# A helical minibinder against a Prevotella lipocalin-like protein

The starting design was a 75-residue, three-helix minibinder that lay against a lipocalin-like domain-containing protein from Prevotella, mainly through its first two helices. Every structure and outcome described here was computed, and none was measured.

Target sequence, possibly one domain of the protein: MNTIKKLATCCIALAAALNANAIGTETTSTAVCVQNINAQWTGDATGFWKARIGANVKDIPNSCPGLYSKVDKTDFGDGTYLYSYLKNEEEVFSVTTDDAGTINSVSIAMGSGIELSLMGIKVTADTKYHTLMKAVPTKIKWVLNLGELRLNLGSEKVYCEPFIRDLTQRGQNKLAKMKDTERLIPVTLTDIEPDAILWKITIE

Starting binder: MKKKRIKNRKLYKLIFRRLKHMLKYLERKGEEDSPIFKFIRDLRLELNKDIPKKSKEDFEKYKKLVKGLMKEVFQ

Folding the sequences together gives this model.
Amino acid sequence: MNTIKKLATCCIALAAALNANAIGTETTSTAVCVQNINAQWTGDATGFWKARIGANVKDIPNSCPGLYSKVDKTDFGDGTYLYSYLKNEEEVFSVTTDDAGTINSVSIAMGSGIELSLMGIKVTADTKYHTLMKAVPTKIKWVLNLGELRLNLGSEKVYCEPFIRDLTQRGQNKLAKMKDTERLIPVTLTDIEPDAILWKITIE
Amino acid sequence: MKKKRIKNRKLYKLIFRRLKHMLKYLERKGEEDSPIFKFIRDLRLELNKDIPKKSKEDFEKYKKLVKGLMKEVFQ
Repeated sequence: MNTIKKLATCCIALAAALNANAIGTETTSTAVCVQNINAQWTGDATGFWKARIGANVKDIPNSCPGLYSKVDKTDFGDGTYLYSYLKNEEEVFSVTTDDAGTINSVSIAMGSGIELSLMGIKVTADTKYHTLMKAVPTKIKWVLNLGELRLNLGSEKVYCEPFIRDLTQRGQNKLAKMKDTERLIPVTLTDIEPDAILWKITIE
Repeated sequence: MKKKRIKNRKLYKLIFRRLKHMLKYLERKGEEDSPIFKFIRDLRLELNKDIPKKSKEDFEKYKKLVKGLMKEVFQ
């Protein structure tokens, strides 16, 4: 076997290995997208797939067959950016970032095809606030400064946000009596309408 | 509404989050009692109540208003 044939054989094998590694690296995103019908679209309290706190948005591909086909980038004008991942003009998930593309918030749309495993509970398109409230003690935080209501899901960093209309009259009255200094109050099942469903989960 | 999903989620998030960013900025400056803070907070509460029914035209009106508020707040 001459030296040229040895070098050619080695280069071909090395190129095949490098191509397999490059395809493996690129296809990690593509393979996840292709294989993601049943198993890969499950998130947890730290995030979903590549959309995780502290990760970089550059690592999220601009399309993902079966999950989203379009990415809209919005400049908030204060050094913060919103990246919205869309299927048929509807949001599947979104992240916010700083100027460097570092993710500081992940938001997952209920009904998008992404499910979450939170505290041993599978959170889906049809999950009701009552289901979550029965599974864990939940806390409502009404902060005058932010004009928002949060239902914490095992931690203050993972939450959903009921609309005011998702509350019963009793829940709305309880909210109206909160002092601005109160961070957390107990919420009972009679405070939230029994058929109210989640619209998003936020991790930040 | 209780069984229906929110439409226009991208537009809602753009506006709702911009309002939050302004409130957090004003909070850090100790301006929670200012008229502009209260206006922005109340606008955010209004959005919380009516989201399922807002049209794209309604959201474009909010975008214009929010752009003006950002200019005033971050001055």

Binder helix 1 ran across the target's strands and loops, from W199 past D72 and F76 to E148. Helix 2 and the following loop met target residues L144–E148 and F163–R165. Each trial mutated the baseline, the best design up to that point. Residue numbers refer to the binder unless assigned to the target.

## The surface around target F163 and W199

Trial 1 introduced R9L/N48R, and predicted affinity decreased. In helix 1, L9 met target W199 but lost arginine's hydrogen bond to the target M110 backbone. In helix 2, N48 had rested against target F163 and I164, bonding to the latter's backbone; R48 bonded instead to the backbone of target L149 and P162. The longer side chain may have fitted this site poorly.

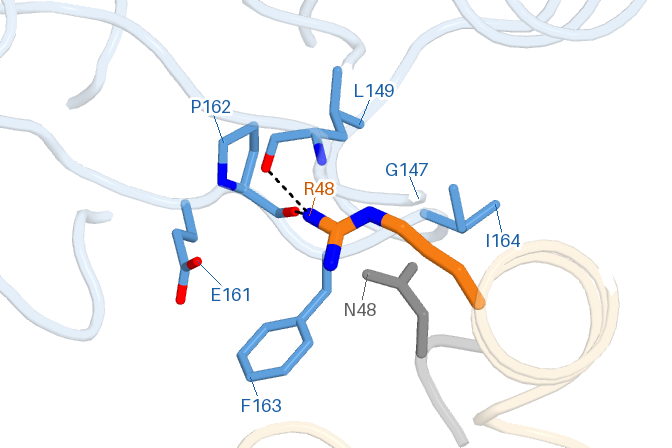
N48R near target L149 and P162–I164, with the old side chain gray, the new one orange and target residues blue. Each close-up shows one of several predicted models, with close polar atoms joined by dashes; a bond that most other predictions lack is treated as absent in the text.

With I6W/F37N in trial 2, computed binding went down sharply. I6 had touched target F163 and W199, and F37 had touched target N145. The variant could not be placed reliably, so its contacts offered no explanation.

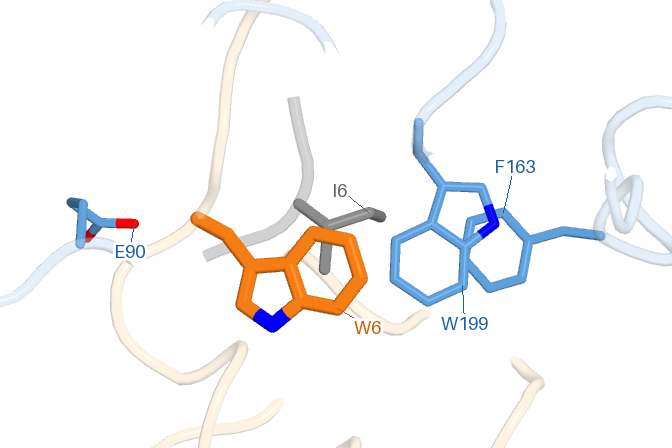
I6W laid onto the earlier design's pose, with target E90, F163 and W199.

## The contacts with target F76 and R165

Trial 3 tested R18Y/P52D, which increased predicted affinity and became the baseline. Y18 gave up arginine's hydrogen bond to the target D75 backbone but lay against target T74 as well as F76, a plausible seat for an aromatic ring. In the loop after helix 2, D52 kept proline's contact with target R165 and added a salt bridge. Either change could have supplied the gain.

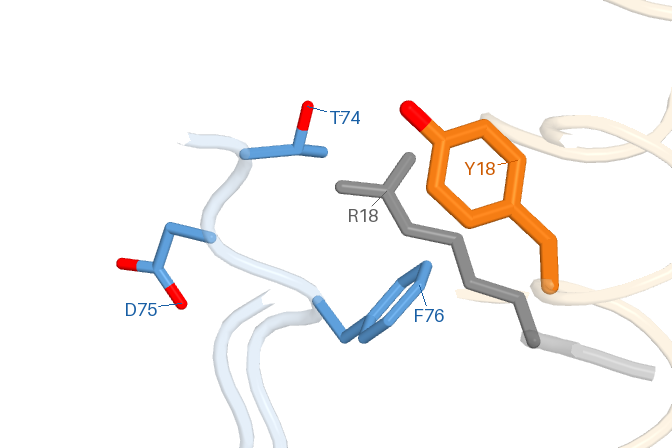
R18Y beside target T74, D75 and F76.

Computed binding went down in trial 4, with L45A/D52L. The short A45 no longer reached target G147, while L52 still touched target R165 but could not pair with its charge. Both losses were plausible causes.

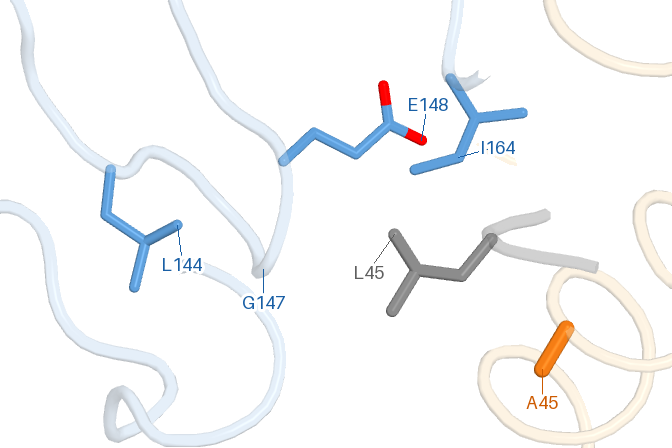
L45A near target L144, G147, E148 and I164.

In trial 5, K13N/I51Y increased predicted affinity, and both mutations were kept. N13 traded lysine's salt bridge with target E91 for hydrogen bonds to target E91 and K200. An amide, being both donor and acceptor, may suit such mixed charges. Y51 retained isoleucine's contact with target F163, now with an aromatic ring, and the K49 backbone gained a hydrogen bond to target R165.

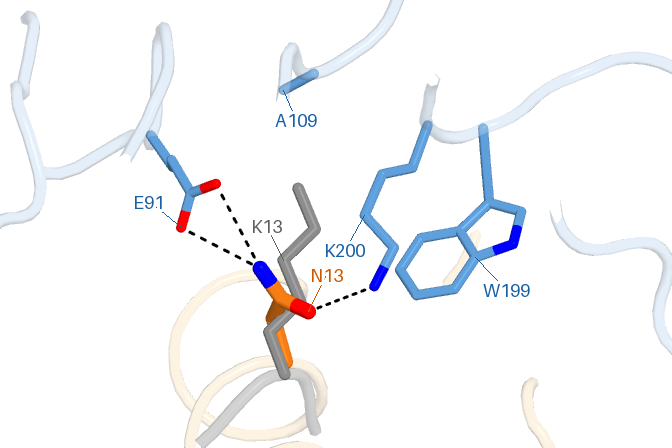
K13N with target E91, A109, W199 and K200.

## The flanks of helices 1 and 2

R9F/E27Y, in trial 6, left predicted affinity about the same and was not adopted. F9 lost arginine's hydrogen bonds to the target backbone at M110 and W199, but lay against target E91, A109 and W199. Y27 exchanged a hydrogen bond to target N145 for contact with target R183. New packing may have offset the lost bonds.

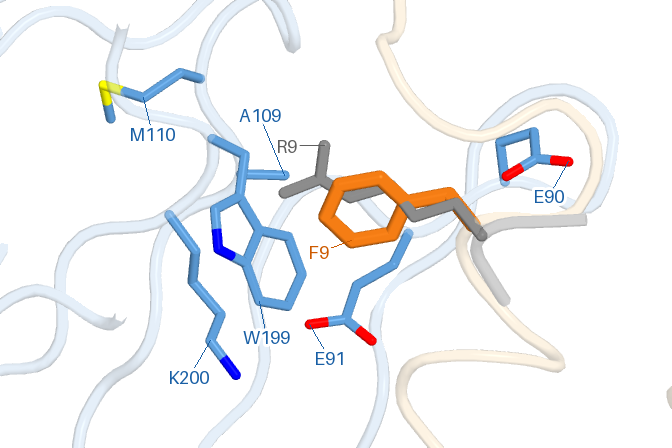
R9F among target E90, E91, A109, M110 and W199.

Trial 7 combined I6T/R44I/N48D, and computed binding went down. The smaller, polar T6 left target F163 and W199. I44 lost arginine's salt bridge with target E148 and its hydrogen bond to the target L146 backbone. D48 preserved asparagine's contacts, so the other mutations were the more visible suspects, although its added charge could also have mattered.

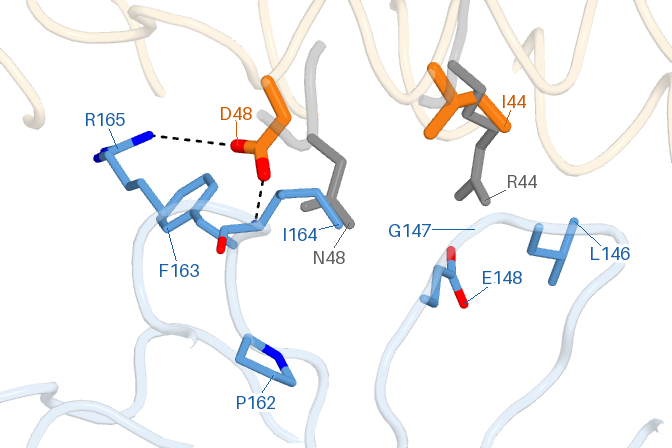
N48D and R44I beside target L146–E148 and P162–R165.

Predicted affinity decreased with F16R/R41V/Y51M in trial 8. R16 formed a salt bridge with target E161, which phenylalanine had only grazed. V41 touched target L146 in place of N145, and M51 stayed against target F163. Elsewhere, I6 lost contact with target W199, and K20 stopped resting against target E148. The new salt bridge evidently did not compensate for the other changes.

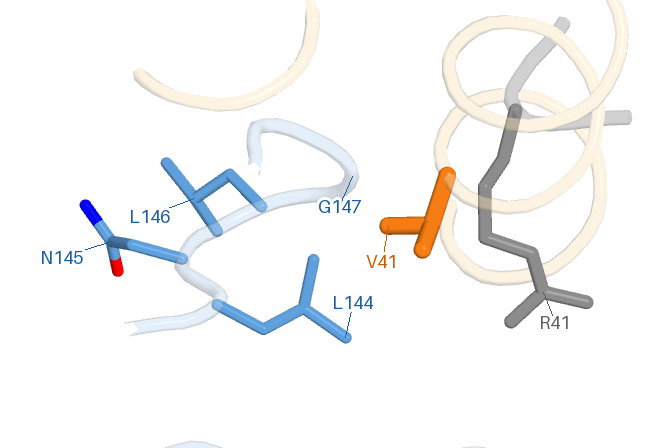
R41V next to target L144–G147.

## Helix 1 along the target's strands

Trial 9, H21Y/E32A, made no appreciable difference to computed binding, and the baseline stood. Y21 kept histidine's contacts with target F76 and T80 but lost its hydrogen bond to target D78, suggesting that this bond was dispensable. Loop position 32 made no lasting target contact in either form.

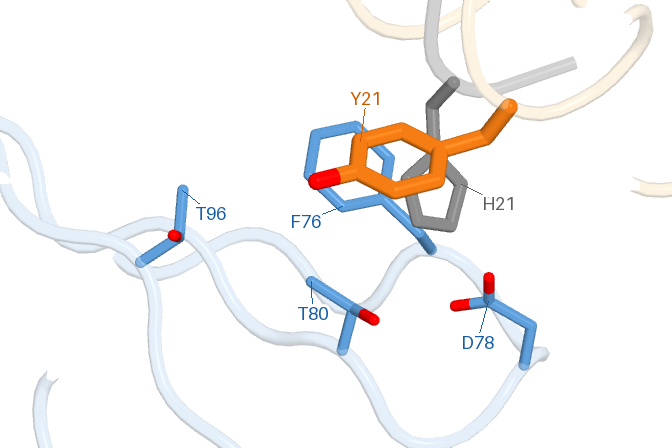
H21Y with target F76, D78, T80 and T96.

In trial 10, H21W/N48E decreased predicted affinity greatly. W21 touched the same residues that Y21 had, while E48 lost asparagine's contact with target F163 and its hydrogen bond to the target I164 backbone. That pointed toward position 48, though tryptophan's bulk could not be excluded.

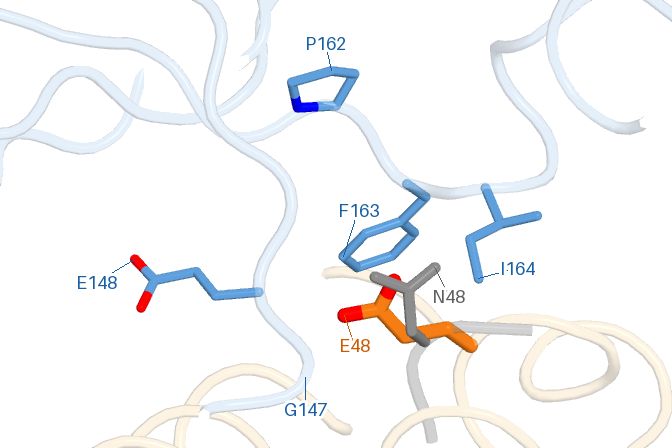
N48E near target G147, E148 and P162–I164.

Computed binding went down steeply with K10E/Y18N/Y51K in trial 11, and no dependable pose emerged. K10 had formed salt bridges with target D72 and E89, which glutamate would be expected to repel. The variant also removed the rings that had rested against target F76 and F163.

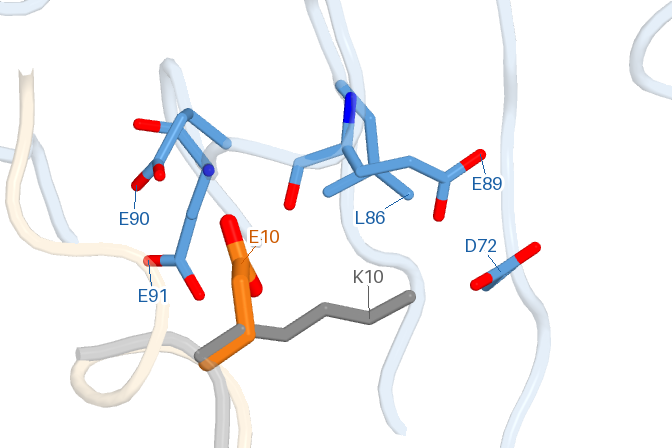
K10E laid onto the earlier design's pose, with target D72, L86 and E89–E91.

Trial 12 brought N13Y/H21Y/L45S and a large decrease in predicted affinity, with the binder's placement uncertain. H21Y had been tolerated in trial 9, so suspicion fell on the other mutations or the combination. Tyrosine may have crowded asparagine's site between target E91 and K200, and serine removed the hydrophobic side chain beside target G147.

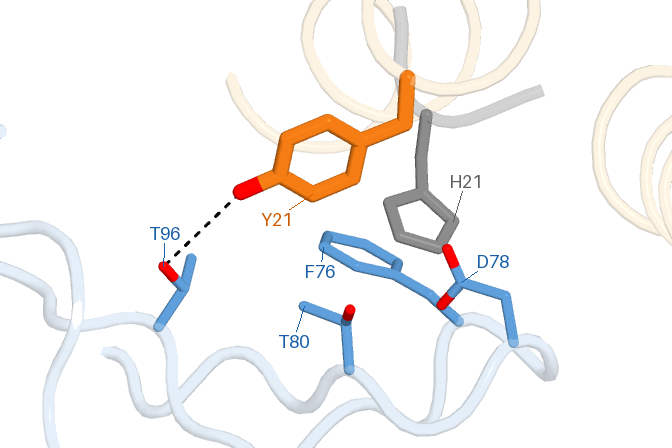
H21Y with target F76, D78, T80 and T96.

## Helix 3 and the interface margins

With K10R/R44K/M70N in trial 13, computed binding went up, giving a new baseline. R10 kept the salt bridge with target D72 and the contact with target L86, but not the bridge to target E89. K44 rested against target E148 without arginine's polar bonds. In helix 3, N70 formed a hydrogen bond to the backbone of target F76, a residue methionine had only brushed. This bond may have helped, but its effect was not isolated.

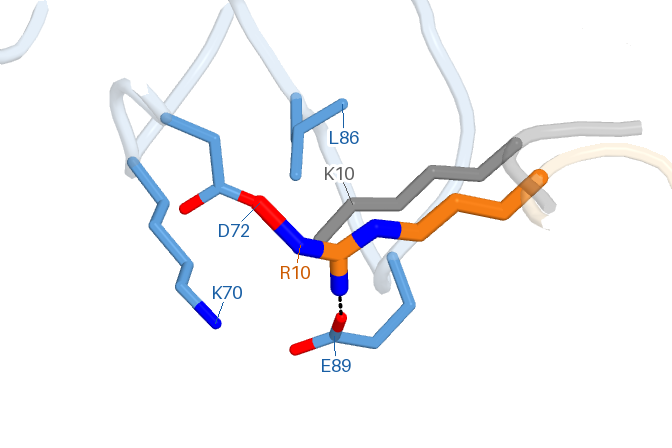
K10R among target K70, D72, L86 and E89.

Predicted affinity held roughly steady with R17Q/L23M in trial 14, and neither mutation was retained. Q17 stayed against target L82 but lost arginine's hydrogen bond to target S94. M23 reached target L146, where leucine had no stable contact in the baseline.

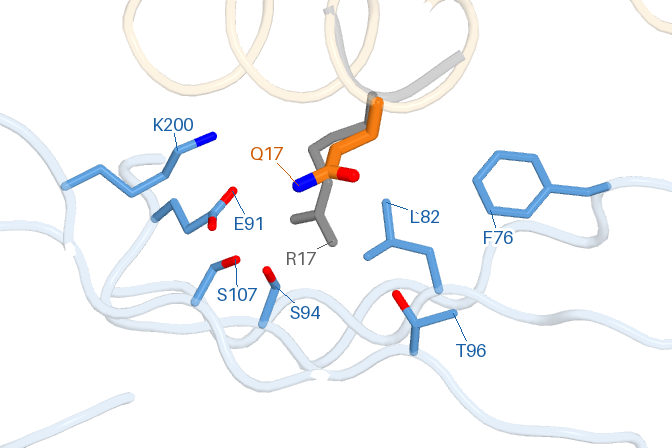
R17Q with target F76, L82, S94, T96 and neighboring residues.

Trial 15 tried K3E/K49R; computed binding was essentially unchanged, as was the baseline. Position 3 lost only a faint contact with target A125 and I197. R49 added contact with target I164 and kept the hydrogen bond to target R165, which came from the binder's backbone and so needed no particular side chain.

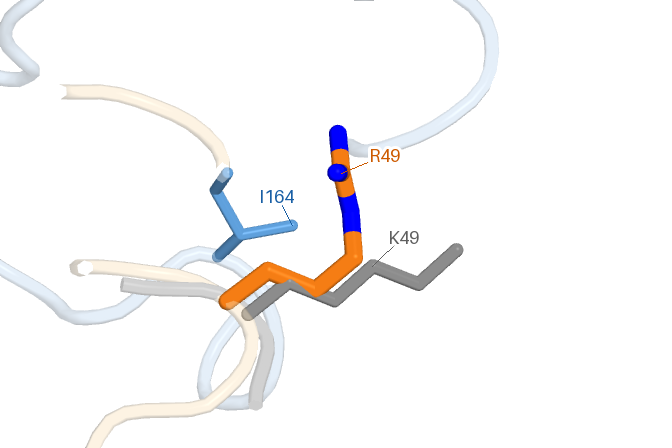
K49R beside target I164.

I6W/K20W/H21N, in trial 16, left predicted affinity near that of the baseline and was set aside. W6 kept contact with target F163 and W199 and added I197, so tryptophan could fit here despite trial 2. W20 replaced lysine's polar bonds to target Y159 and E161 with packing against target L146 and E148. N21 only skimmed histidine's former partners. Gains and losses may have cancelled.

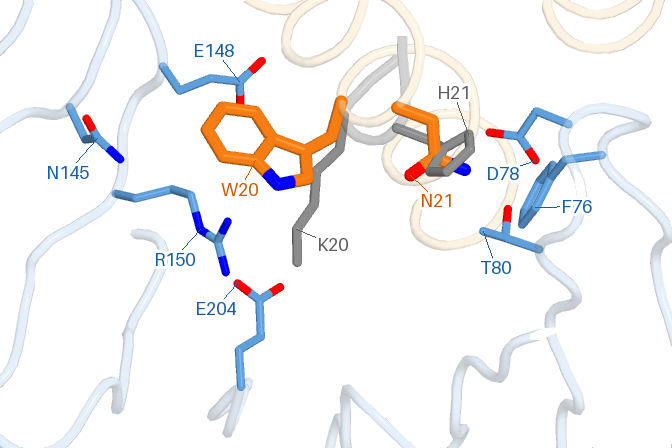
K20W and H21N near target F76, D78, T80, E148 and E204.

In trial 17, K7T/Y25V/F74V increased predicted affinity and was carried forward. Position 7 remained without a steady target contact, V25 came just within reach of target D78, and V74 touched that aspartate as phenylalanine had. These contacts did not explain the gain.

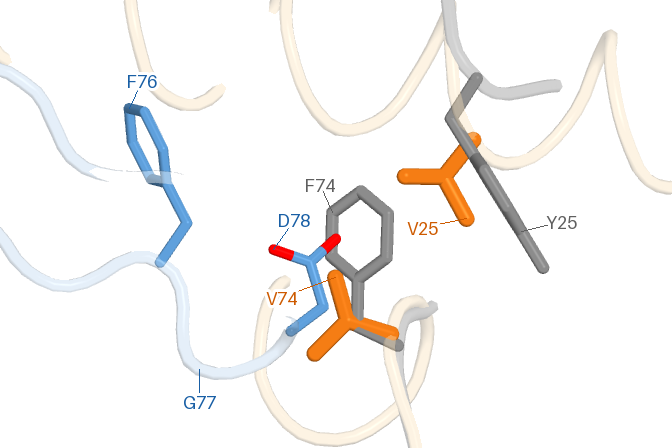
F74V and Y25V near target F76, G77 and D78.

## The assembled interface

The best design was that of trial 17, carrying K7T/R18Y/Y25V and the other retained mutations, K10R/K13N/R44K/I51Y/P52D/M70N/F74V. Its predicted affinity had increased greatly over the start, and its interface was modelled with confidence.

Final binder: MKKKRITNRRLYNLIFRYLKHMLKVLERKGEEDSPIFKFIRDLKLELNKDYDKKSKEDFEKYKKLVKGLNKEVVQ

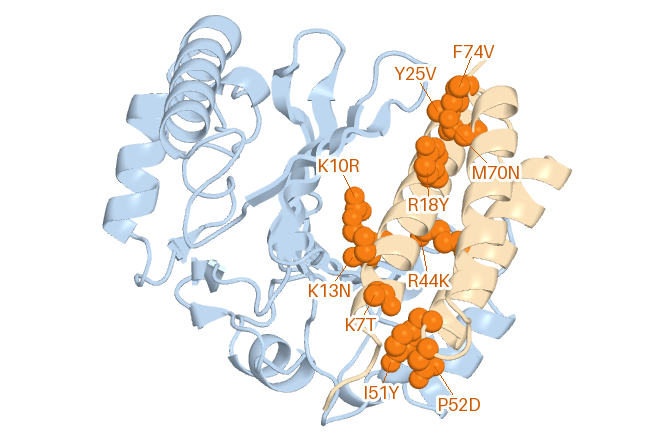
The final complex, with the target pale blue, the binder pale orange and side chains that differ from the start as orange spheres.

Because mutations came in groups, individual preferences remained inferences. Along helix 1, the predictions favored a positive residue at 10 facing target D72, asparagine at 13 near target W199, and tyrosine at 18 against target T74 and F76. Positions 9, 17, 20 and 21 contacted the target but tolerated some substitution.

In helix 2 and the following loop, they favored a positive side chain at 44 beside target E148, leucine at 45, and asparagine at 48 bonding to the target backbone around I164. They also favored tyrosine at 51 against target F163, aspartate at 52 paired with target R165 and, in helix 3, asparagine at 70 reaching the target F76 backbone.

The predictions argued against a negative charge at 10, tyrosine at 13, small residues at 45, charged residues at 48, and loss of the rings at 18 and 51 or the acid at 52.